Reading a Designed Interface One Change at a Time: A Minibinder Against an Alpha/Beta Fold Hydrolase

The target is an alpha/beta fold hydrolase from Eubacteriales, and the binder is a minibinder of 93 residues.

Target sequence: MNYVEYGKENSNVIILLHGGGLSWWNYKEAAERLQTDYHVVLPILDGHAGCDKQFTTIENNALDIIEFVNSKLGGSVLMMGGLSLGGQILLEILSQRKDICKYAIVELRRIKTI

Starting binder sequence: MSYELTEFDDDDVTTFSFSKEYLVLVRQGEDPNVYTITIIDKDGKVFTVTLLIDVNDDDPLSVFAFVDDGELIVFFIDDDGNFSKLTFEIKEN

Co-folded model of the target and the binder:
């Protein structure tokens, strides 16, 4: 699994899953600001910029993230969030592993502008 | 308690968050700076907070809200591009 990370020295982990047609940079600004207090992990979804592996299913992407959490992050994290497609993958992760995070945040759409 | 958040039909809802204890909905009205945050506890009790938040429309970050240790925590990027955290005590009445 390809990913970008910020604030690796922090013990509390936040995973943020980008929207379809985007990549890890979708949450770059959030990660840069959160890294002072949190270890932020930004996975790159299959078939998106920075990952040449073809996207197959939401279920397969969810499984890859679960395996990453188990192998690299001790089996659970403080928080997981996701935008649109990333939110769908998050909900699939939770259906497979309900105890993988304490807080879940689903972003349905970006906020309206003035 | 298990969370399955598969269906929201309210066009104003931009984000939702959940844990074992709380479901939190963030709604943005017609004025993009006005937010209604609805908090539903595990007993079904509802709390509502209305906020005026100046947000930066060039930043992909939304307004995030969740409850931790009896407090509503709200993250956002303001109109100057600064990341901000607001904390509110949740009253039990």
């Amino acid at each position: 699994m390809n990913y970008v990370e910020y604030g690796k020295e922090n013990s509390n982990v936040i995973i943020l899953l980008h929207g379809g047609g985007l990549s890890w940079w979708n949450y770059k600004e959030a990660a840069e600001r959160l890294q002072t207090d949190y270890h932020v992990v930004l996975p790159i979804l299959d078939g998106h910029a920075g990952c040449d592996k073809q996207f197959t299913t939401i279920e397969n992407n969810a499984l890859d993230i679960i395996e990453f959490v188990n192998s690299k992050l001790g089996g659970s994290v403080l928080m997981m969030g996701g935008l649109s497609l990333g939110g769908q993958i998050l909900l699939e992760i939770l259906s497979q592993r309900k105890d993988i995070c304490k807080y879940a945040i689903v972003e349905l759409r970006r906020i309206k502008t003035i | 308690m298990s969370y399955e958040l598969t269906e929201f039909d309210d066009d104003d809802v931009t984000t939702f968050s959940f844990s074992k204890e709380y479901l939190v909905l963030v709604r943005q009205g017609e004025d993009p700076n006005v937010y209604t945050i609805t908090i539903i506890d595990k007993d079904g009790k509802v709390f509502t907070v209305t906020l005026l938040i100046d947000v930066n429309d060039d930043d992909p970050l939304s307004v995030f809200a969740f409850v931790d240790d009896g407090e509503l925590i709200v993250f956002f990027i303001d109109d100057d591009g600064n990341f901000s955290k607001l904390t509110f005590e949740i009253k039990e009445n």

Every structure and every outcome described here was computed by a model; none has been tested in the laboratory.

The first design carried a single change, Phe18Ala, in the binder's first strand. Computed binding went down, so the starting design remained the best design so far. Phe18 had packed against the target's Leu91, Leu94 and Ala104, while its backbone paired with that of Ala104. Ala18 kept the backbone pairing but lost all the side-chain packing. The lost bulk may be part of the reason, though one substitution cannot say how much the ring itself matters.

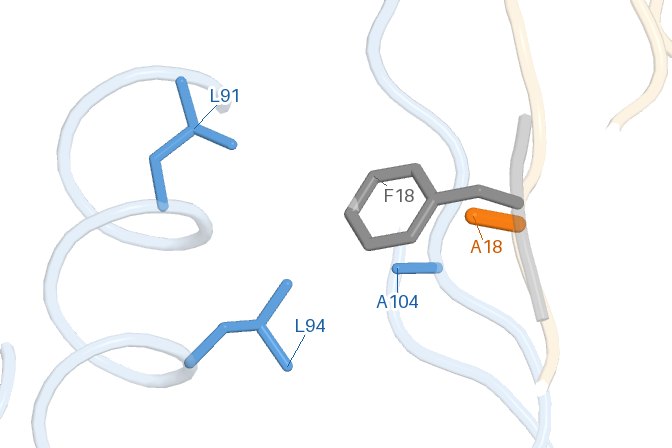
Close-up of Phe18Ala, with the old side chain in gray, the new one in orange, and the target's Leu91, Leu94 and Ala104 in blue. Each close-up shows one of several predicted models, with close polar atoms joined by dashes; the discussion ignores those that don't recur across predictions.

The next design combined Ser17Arg in the first strand, Gln28Leu in the second and Pro60Tyr in a loop. Together they were predicted to be badly damaging, and the starting design was kept. Ser17 had sat against the target's Ile105, Gln28 had packed on Ile111 and hydrogen-bonded through its side chain to the backbone of Lys112, and Pro60 had made only marginal contact with Arg110. The new complex was not modelled with confidence, so its contacts cannot be read. A large, charged arginine in place of a small serine beside an isoleucine is one plausible source of trouble, but the three changes were not separated.

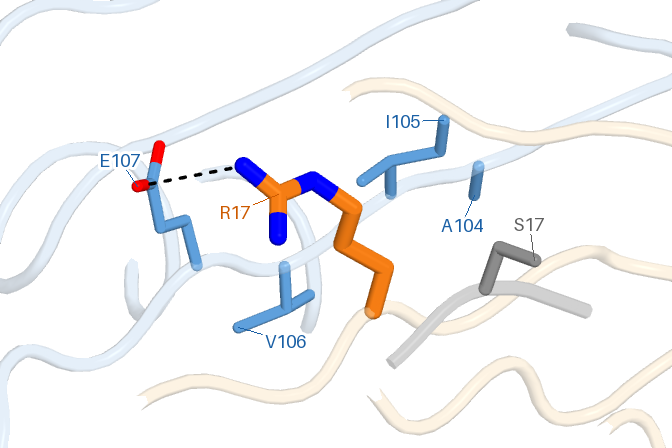
Close-up of Ser17Arg near the target's Ala104, Ile105, Val106 and Glu107.

The following design brought in Asp9Phe and Pro60Leu, both in loops, and Thr14Leu in the first strand. Computed binding went up, and this became the best design so far. Thr14 had contributed only backbone pairing with the target's Leu108. Leu14 kept that, paired with Arg109 as well, and laid its side chain against Arg109 and Ile111. Residue 9 had no steady contact before or after, and residue 60 stayed at the fringe, near Arg110 and Ile111. The added nonpolar surface at position 14 is the clearest visible gain, but the credit belongs to the group.

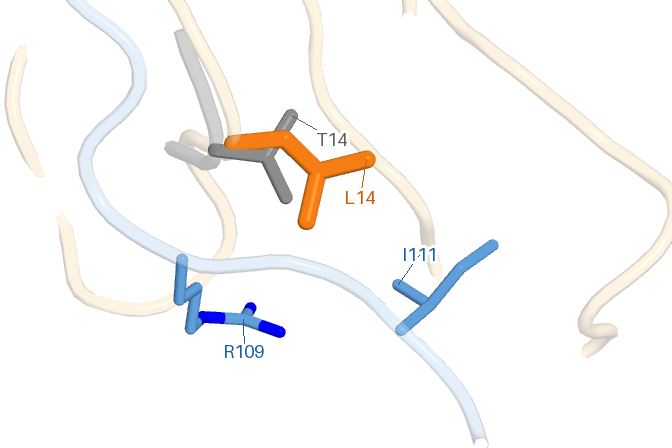
Close-up of Thr14Leu beside the target's Arg109 and Ile111.

Leu5Ile, in the binder's first helix, was tried next on that new best. It was predicted to be tolerated, leaving computed binding about where it was, and was not carried forward. Neither side chain had a steady contact with the target. Swapping one nonpolar side chain for another of the same size, away from the interface, would be expected to matter little.

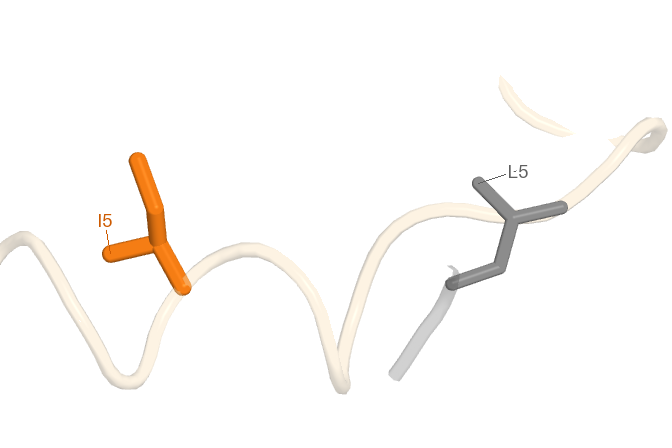
Close-up of Leu5Ile, with the old binder laid onto the new pose and no target residue close enough to be drawn.

Tyr35Phe, in the third strand, came next, again alone. This change was predicted to be advantageous, and the design carrying it became the best design so far. Residue 35 packed on the target's Ile111 before and after. Elsewhere, Gln28 now packed on Lys112, Val55 packed on Ile111, and Leu61 paired backbone to backbone with Ile111, while Phe64 gave up the target's Leu16 and Tyr27 and Ile77 gave up Glu29. Losing a polar hydroxyl beside a nonpolar isoleucine probably helped.

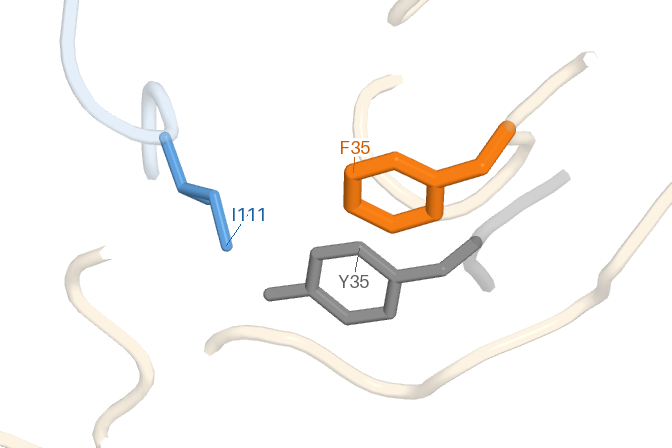
Close-up of Tyr35Phe against the target's Ile111.

Four changes then arrived together: Phe16Trp in the first strand, Phe64Leu and Val67Ile in the fifth, and Gly81Asn in the seventh. Computed binding fell sharply, and the best design so far stood. Phe16 had packed on the target's Val106 and Leu108 while pairing with the backbone of Val106, and Phe64 had packed on Ile105. Val67 had only brushed Tyr103, and Gly81 had lain at the edge of Glu29, Ala30 and Arg33. The new complex was too uncertain to show what replaced these contacts. Tryptophan's extra size at position 16 may have been hard to fit, but any of the four could have contributed.

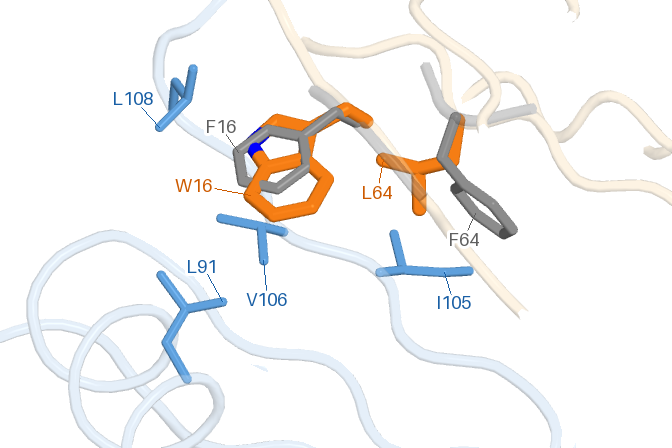
Close-up of Phe16Trp and Phe64Leu near the target's Leu91, Ile105, Val106 and Leu108.

Asp80Glu, a single change in a loop, was predicted to be tolerated, with computed binding about level, and the best design so far was unchanged. The backbone of residue 80 hydrogen-bonded to the target's Arg33 in both versions. Lys20 of the binder lost a salt bridge with the target's Asp99, with no clear cost. The new side chain keeps the same negative charge, which may be why so little moved.

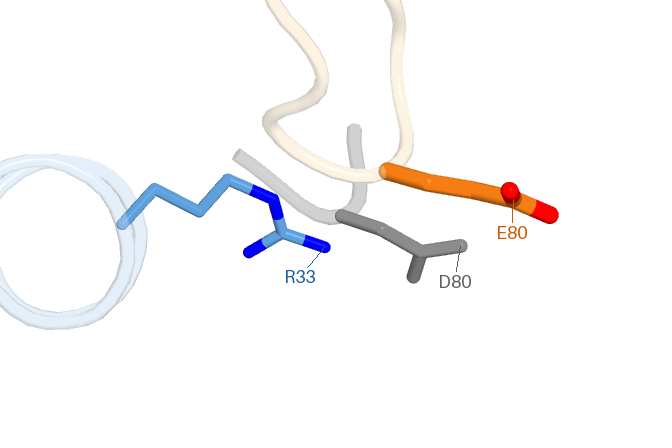
Close-up of Asp80Glu near the target's Arg33.

Another design joined Met1Leu, Thr6Ala and Phe18Ala. Computed binding went down, and nothing was carried forward. Residues 1 and 6 lacked steady target contacts throughout. At position 18, alanine again kept the backbone pairing with Ala104 and lost the packing on Leu91, Leu94 and Ala104. Phe16 picked up a contact with Leu91, while Phe76 lost Ile111. The result agrees with the earlier Phe18Ala design, and the missing side-chain bulk is again a possible reason.

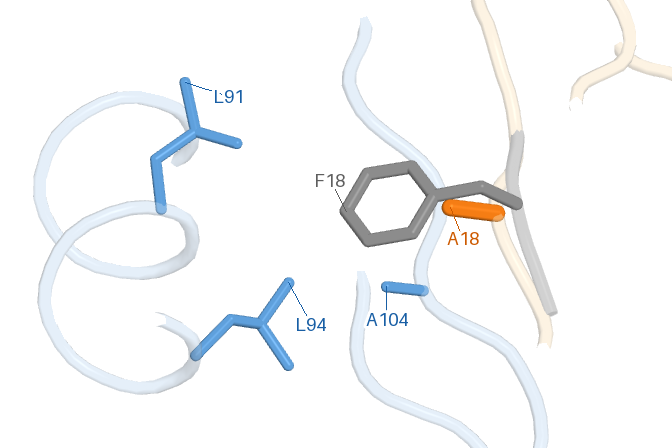
Close-up of Phe18Ala, here made together with Met1Leu and Thr6Ala, near the target's Leu91, Leu94 and Ala104.

Phe18Ser tested the same position alone. It was predicted to be tolerated, with computed binding about the same, so the best design so far kept its phenylalanine. Serine lost the same packing that alanine had lost and kept the same backbone pairing with Ala104. Phe16 again gained Leu91, and Lys20 lost its salt bridge with Asp99. Lost packing alone therefore cannot account for the results at this position, and the contacts do not show why serine fared better than alanine.

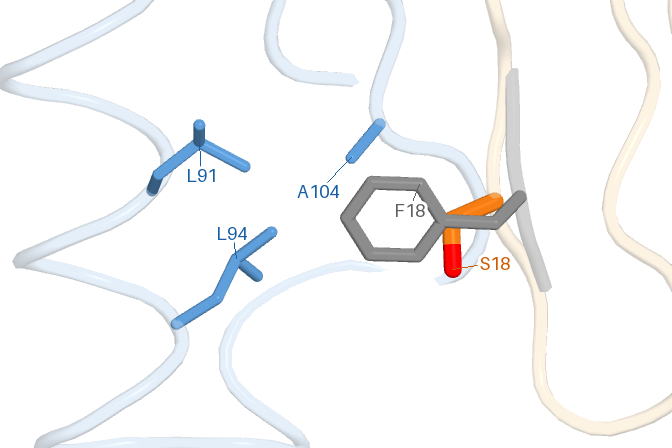
Close-up of Phe18Ser near the target's Leu91, Leu94 and Ala104.

The next design held Asp11Glu in a loop, Leu14Tyr in the first strand, Phe35Ser in the third and Phe66Arg in the fifth. The set was predicted to be severely damaging and was dropped. Before it, the backbone of Asp11 had hydrogen-bonded to the target's Arg109, Leu14 had packed on Arg109 and Ile111, Phe35 on Ile111, and Phe66 on Tyr103. No reliable complex emerged to show the new contacts. Replacing two aromatic contacts with a small polar residue and a charged one is a plausible cause, though the changes cannot be told apart.

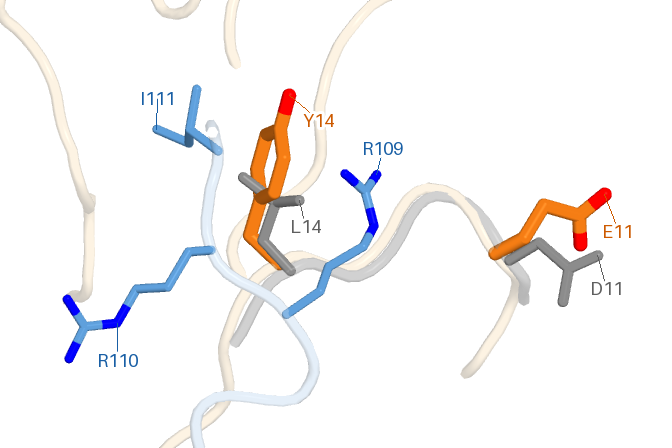
Close-up of Leu14Tyr and Asp11Glu near the target's Arg109, Arg110 and Ile111.

Phe83Glu, in the seventh strand, was made by itself. Computed binding went down, and the phenylalanine stayed. Phe83 had packed on the target's Ala30, Arg33 and Leu34; Glu83 had no steady contact with any target residue. Although a negative charge might have been expected to suit Arg33, no such contact formed, and the lost nonpolar packing likely explains the drop.

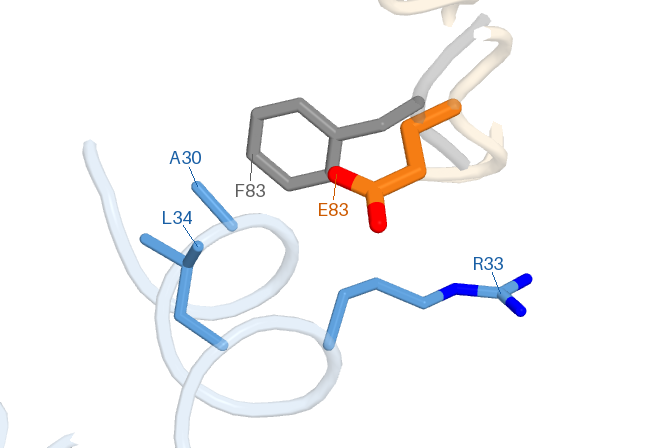
Close-up of Phe83Glu near the target's Ala30, Arg33 and Leu34.

Asp11Tyr and Val55Tyr, both in loops, were then combined with Gln28Asp in the second strand. Computed binding went down, so the best design so far held. Tyr11 kept the backbone hydrogen bond to Arg109. Asp28 exchanged the glutamine's contacts with Lys112 for a salt bridge with the target's Arg109. Tyr55 lost the packing that Val55 had made on Ile111 and Thr113, and Val63 and Phe76 also came away from Ile111. The weakened nonpolar cluster around Ile111 may have outweighed the new salt bridge.

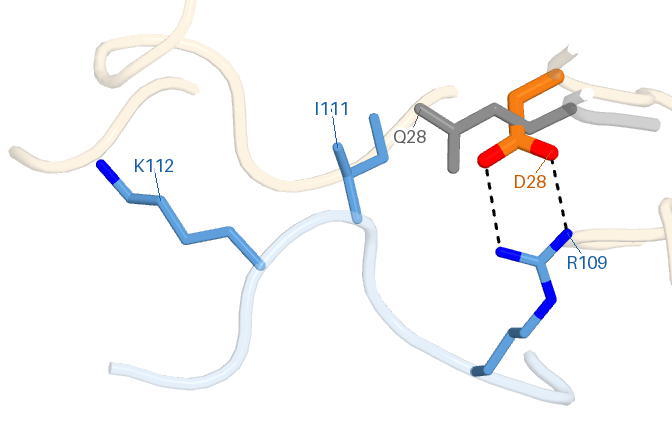
Close-up of Gln28Asp near the target's Arg109, Ile111 and Lys112.

Four scattered changes followed: Met1Leu, Asp11Glu and Asp58Asn in loops, and Phe47Gln in the fourth strand. Computed binding went up, and this became the best design so far. Residues 1, 47 and 58 had no steady target contacts in either version, and residue 11 kept its backbone hydrogen bond to Arg109. The contacts do not explain the gain, nor can it be assigned to any one change.

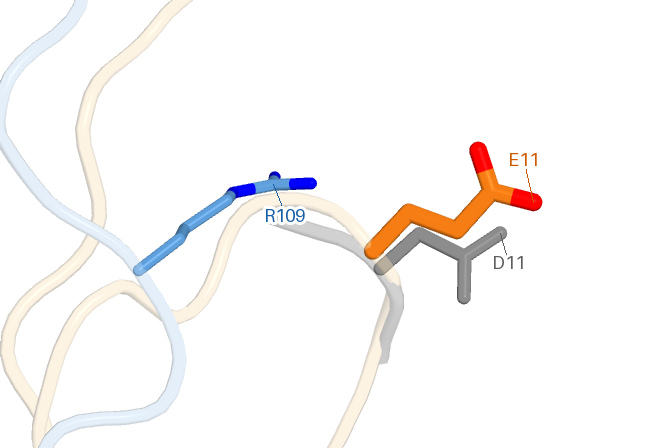
Close-up of Asp11Glu near the target's Arg109.

On that new best, Glu11Gln, Leu14Gln, Leu61Trp and Phe76Ile were made together, in a loop and in strands one, five and six. Computed binding went down. Gln11 and Gln14 kept the listed contacts of the residues they replaced. Trp61 packed on the target's Ile111 but lost the backbone pairing there and the packing on Arg110, and Ile76 lost the contact Phe76 had made with Ile111. These losses may have contributed, but the group was never split.

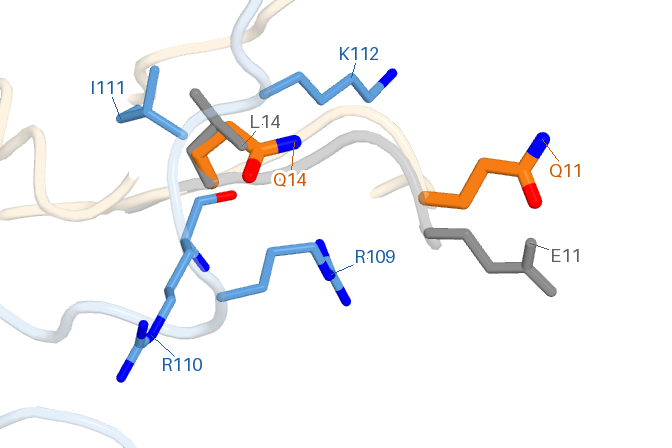
Close-up of Leu14Gln and Glu11Gln near the target's Arg109, Arg110, Ile111 and Lys112.

Val13Asp and Gly29Tyr, in loops, were joined with Gln28Tyr in the second strand. The combination was predicted to be strongly damaging, and the previous best stood. Val13 had packed on the target's Leu108, whereas Asp13 only grazed it and Arg109. Tyr28 packed on Ile111 but gave up the glutamine's contacts with Lys112. Tyr29 found no steady partner, and Val55 and Val63 left Ile111. Putting a charged residue beside a leucine is a likely part of the problem, not a proven one.

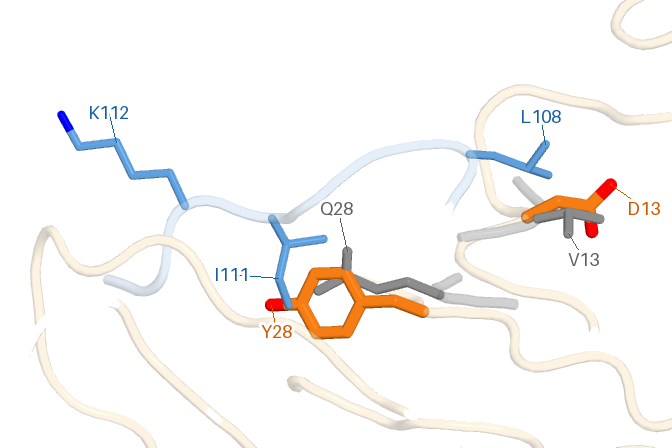
Close-up of Gln28Tyr and Val13Asp near the target's Leu108, Ile111 and Lys112.

Next came Phe16Ile in the first strand, Leu60Met in a loop, and Ser62Lys and Phe64Tyr in the fifth strand. Computed binding dropped heavily. Ile16 kept its backbone pairing with Val106 but lost the phenylalanine's packing on Val106 and Leu108. Lys62 turned a hydrogen bond with the target's Glu107 into a salt bridge, and Tyr64 added a hydrogen bond to Glu107 while still packing on Ile105. Met60 remained peripheral. New polar contacts did not rescue the set, perhaps because the smaller side chain at position 16 left nonpolar surface uncovered.

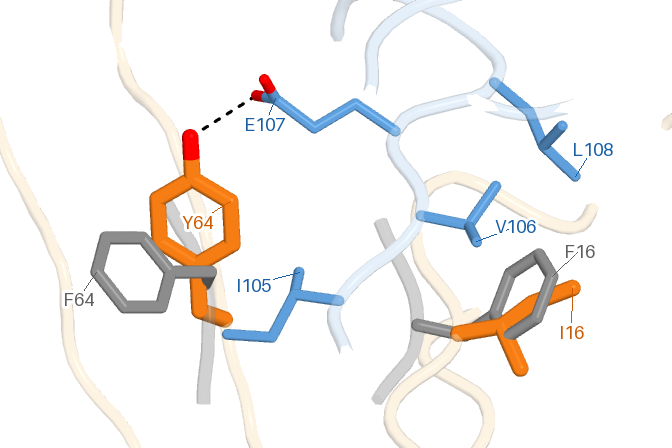
Close-up of Phe16Ile and Phe64Tyr near the target's Ile105, Val106, Glu107 and Leu108.

Gln28Glu, Leu60Phe, Leu61Phe and Phe83Val formed another combined design. It was predicted to be highly damaging and was not kept. Glu28 made a salt bridge with the target's Arg109 in place of the contacts with Lys112. Phe61 kept the backbone pairing with Ile111 but no longer packed on Arg110, and Phe60 stayed marginal. Val83 held on to Arg33 but lost Ala30 and Leu34. Valine's smaller surface at position 83 is one likely weakness among several.

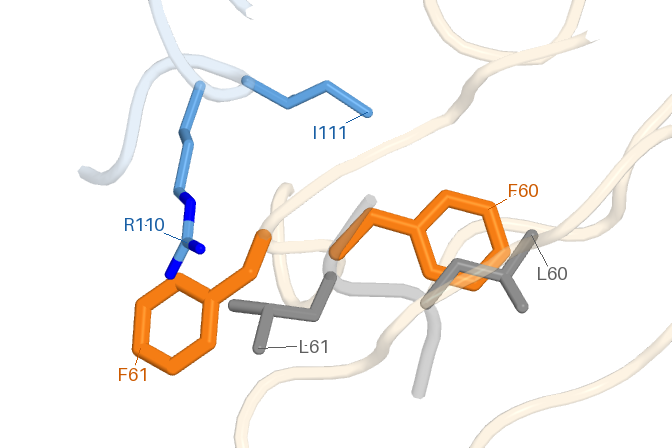
Close-up of Leu61Phe and Leu60Phe near the target's Arg110 and Ile111.

Thr6Ala in the first helix, Phe16Val in the first strand and Asp57Val in a loop were tried together. Computed binding fell a long way, and the best design so far remained in place. Val16 kept the backbone pairing with Val106 but lost the packing on Val106 and Leu108. Residue 6 had no steady contact, and Val57 merely skimmed Ile111. The whole pose shifted, costing Leu14 its pairing with Arg109 and Gln28 its hydrogen bond to Lys112. The lost bulk at position 16 may have contributed to that shift.

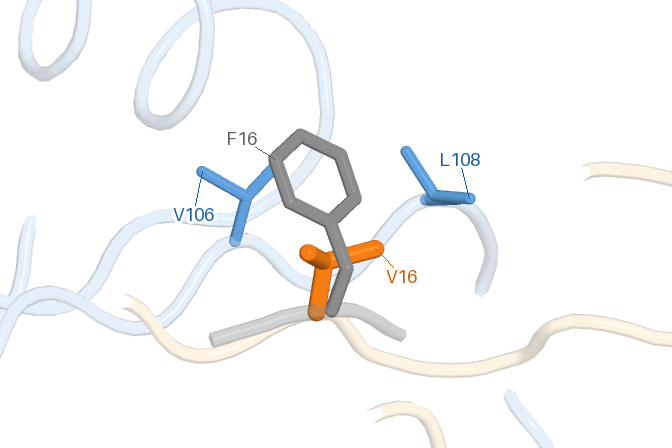
Close-up of Phe16Val near the target's Val106 and Leu108.

The overall best was therefore the design that introduced Met1Leu, Asp11Glu, Phe47Gln and Asp58Asn on top of Asp9Phe, Thr14Leu, Pro60Leu and Tyr35Phe. Its computed binding is far better than that of the starting design, and its interface is modelled with confidence.

Final binder sequence: LSYELTEFFDEDVLTFSFSKEYLVLVRQGEDPNVFTITIIDKDGKVQTVTLLIDVNDNDLLSVFAFVDDGELIVFFIDDDGNFSKLTFEIKEN

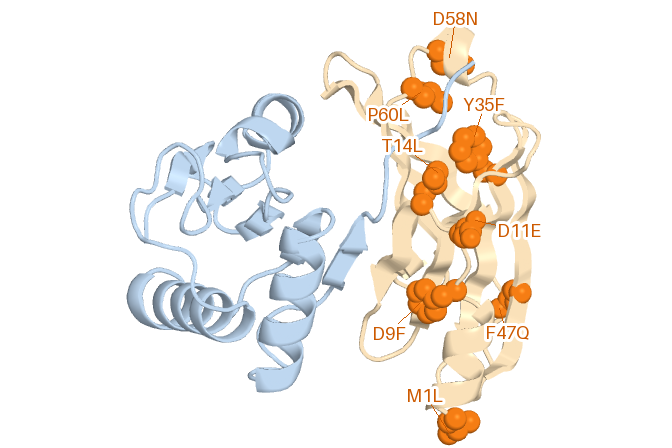
The whole final complex, with the target in pale blue, the binder in pale orange, and the side chains that differ from the start shown as orange spheres.

For this target, the predictions favor a binder whose first strand pairs with the target's strand from Tyr103 to Glu107 and the loop just after it. Binder residues 14, 16 and 18 carry that backbone pairing. Position 16 appears to want phenylalanine: tryptophan, isoleucine and valine all appeared in much weaker designs, though always with other changes. Leucine at 14 came in with a gain, and tyrosine and glutamine there with losses, again in groups. Position 18 is less settled, since alanine was harmful and serine tolerated.

A second favored feature is a nonpolar cluster around the target's Ile111, built from binder residues 14, 35, 55, 63 and 76. Phenylalanine at 35 has the firmest support, because it was tested alone against tyrosine. At the other end, a large nonpolar side chain at 83 suits Ala30, Arg33 and Leu34; glutamate alone was harmful there, and valine appeared in a much weaker group.

Charge deserves caution. Acidic residues at 28 reached Arg109 but lost glutamine's contacts with Lys112, and both designs lost ground. Lysine at 62 likewise gained a salt bridge with Glu107 within a failing set. The predictions therefore favor keeping glutamine at 28 and serine at 62, and avoiding a new charge where it displaces nonpolar packing, as at 83 and perhaps at 13, 17 and 66. Changes away from the interface can be neutral, like Leu5Ile, or can accompany a gain that the contacts leave unexplained.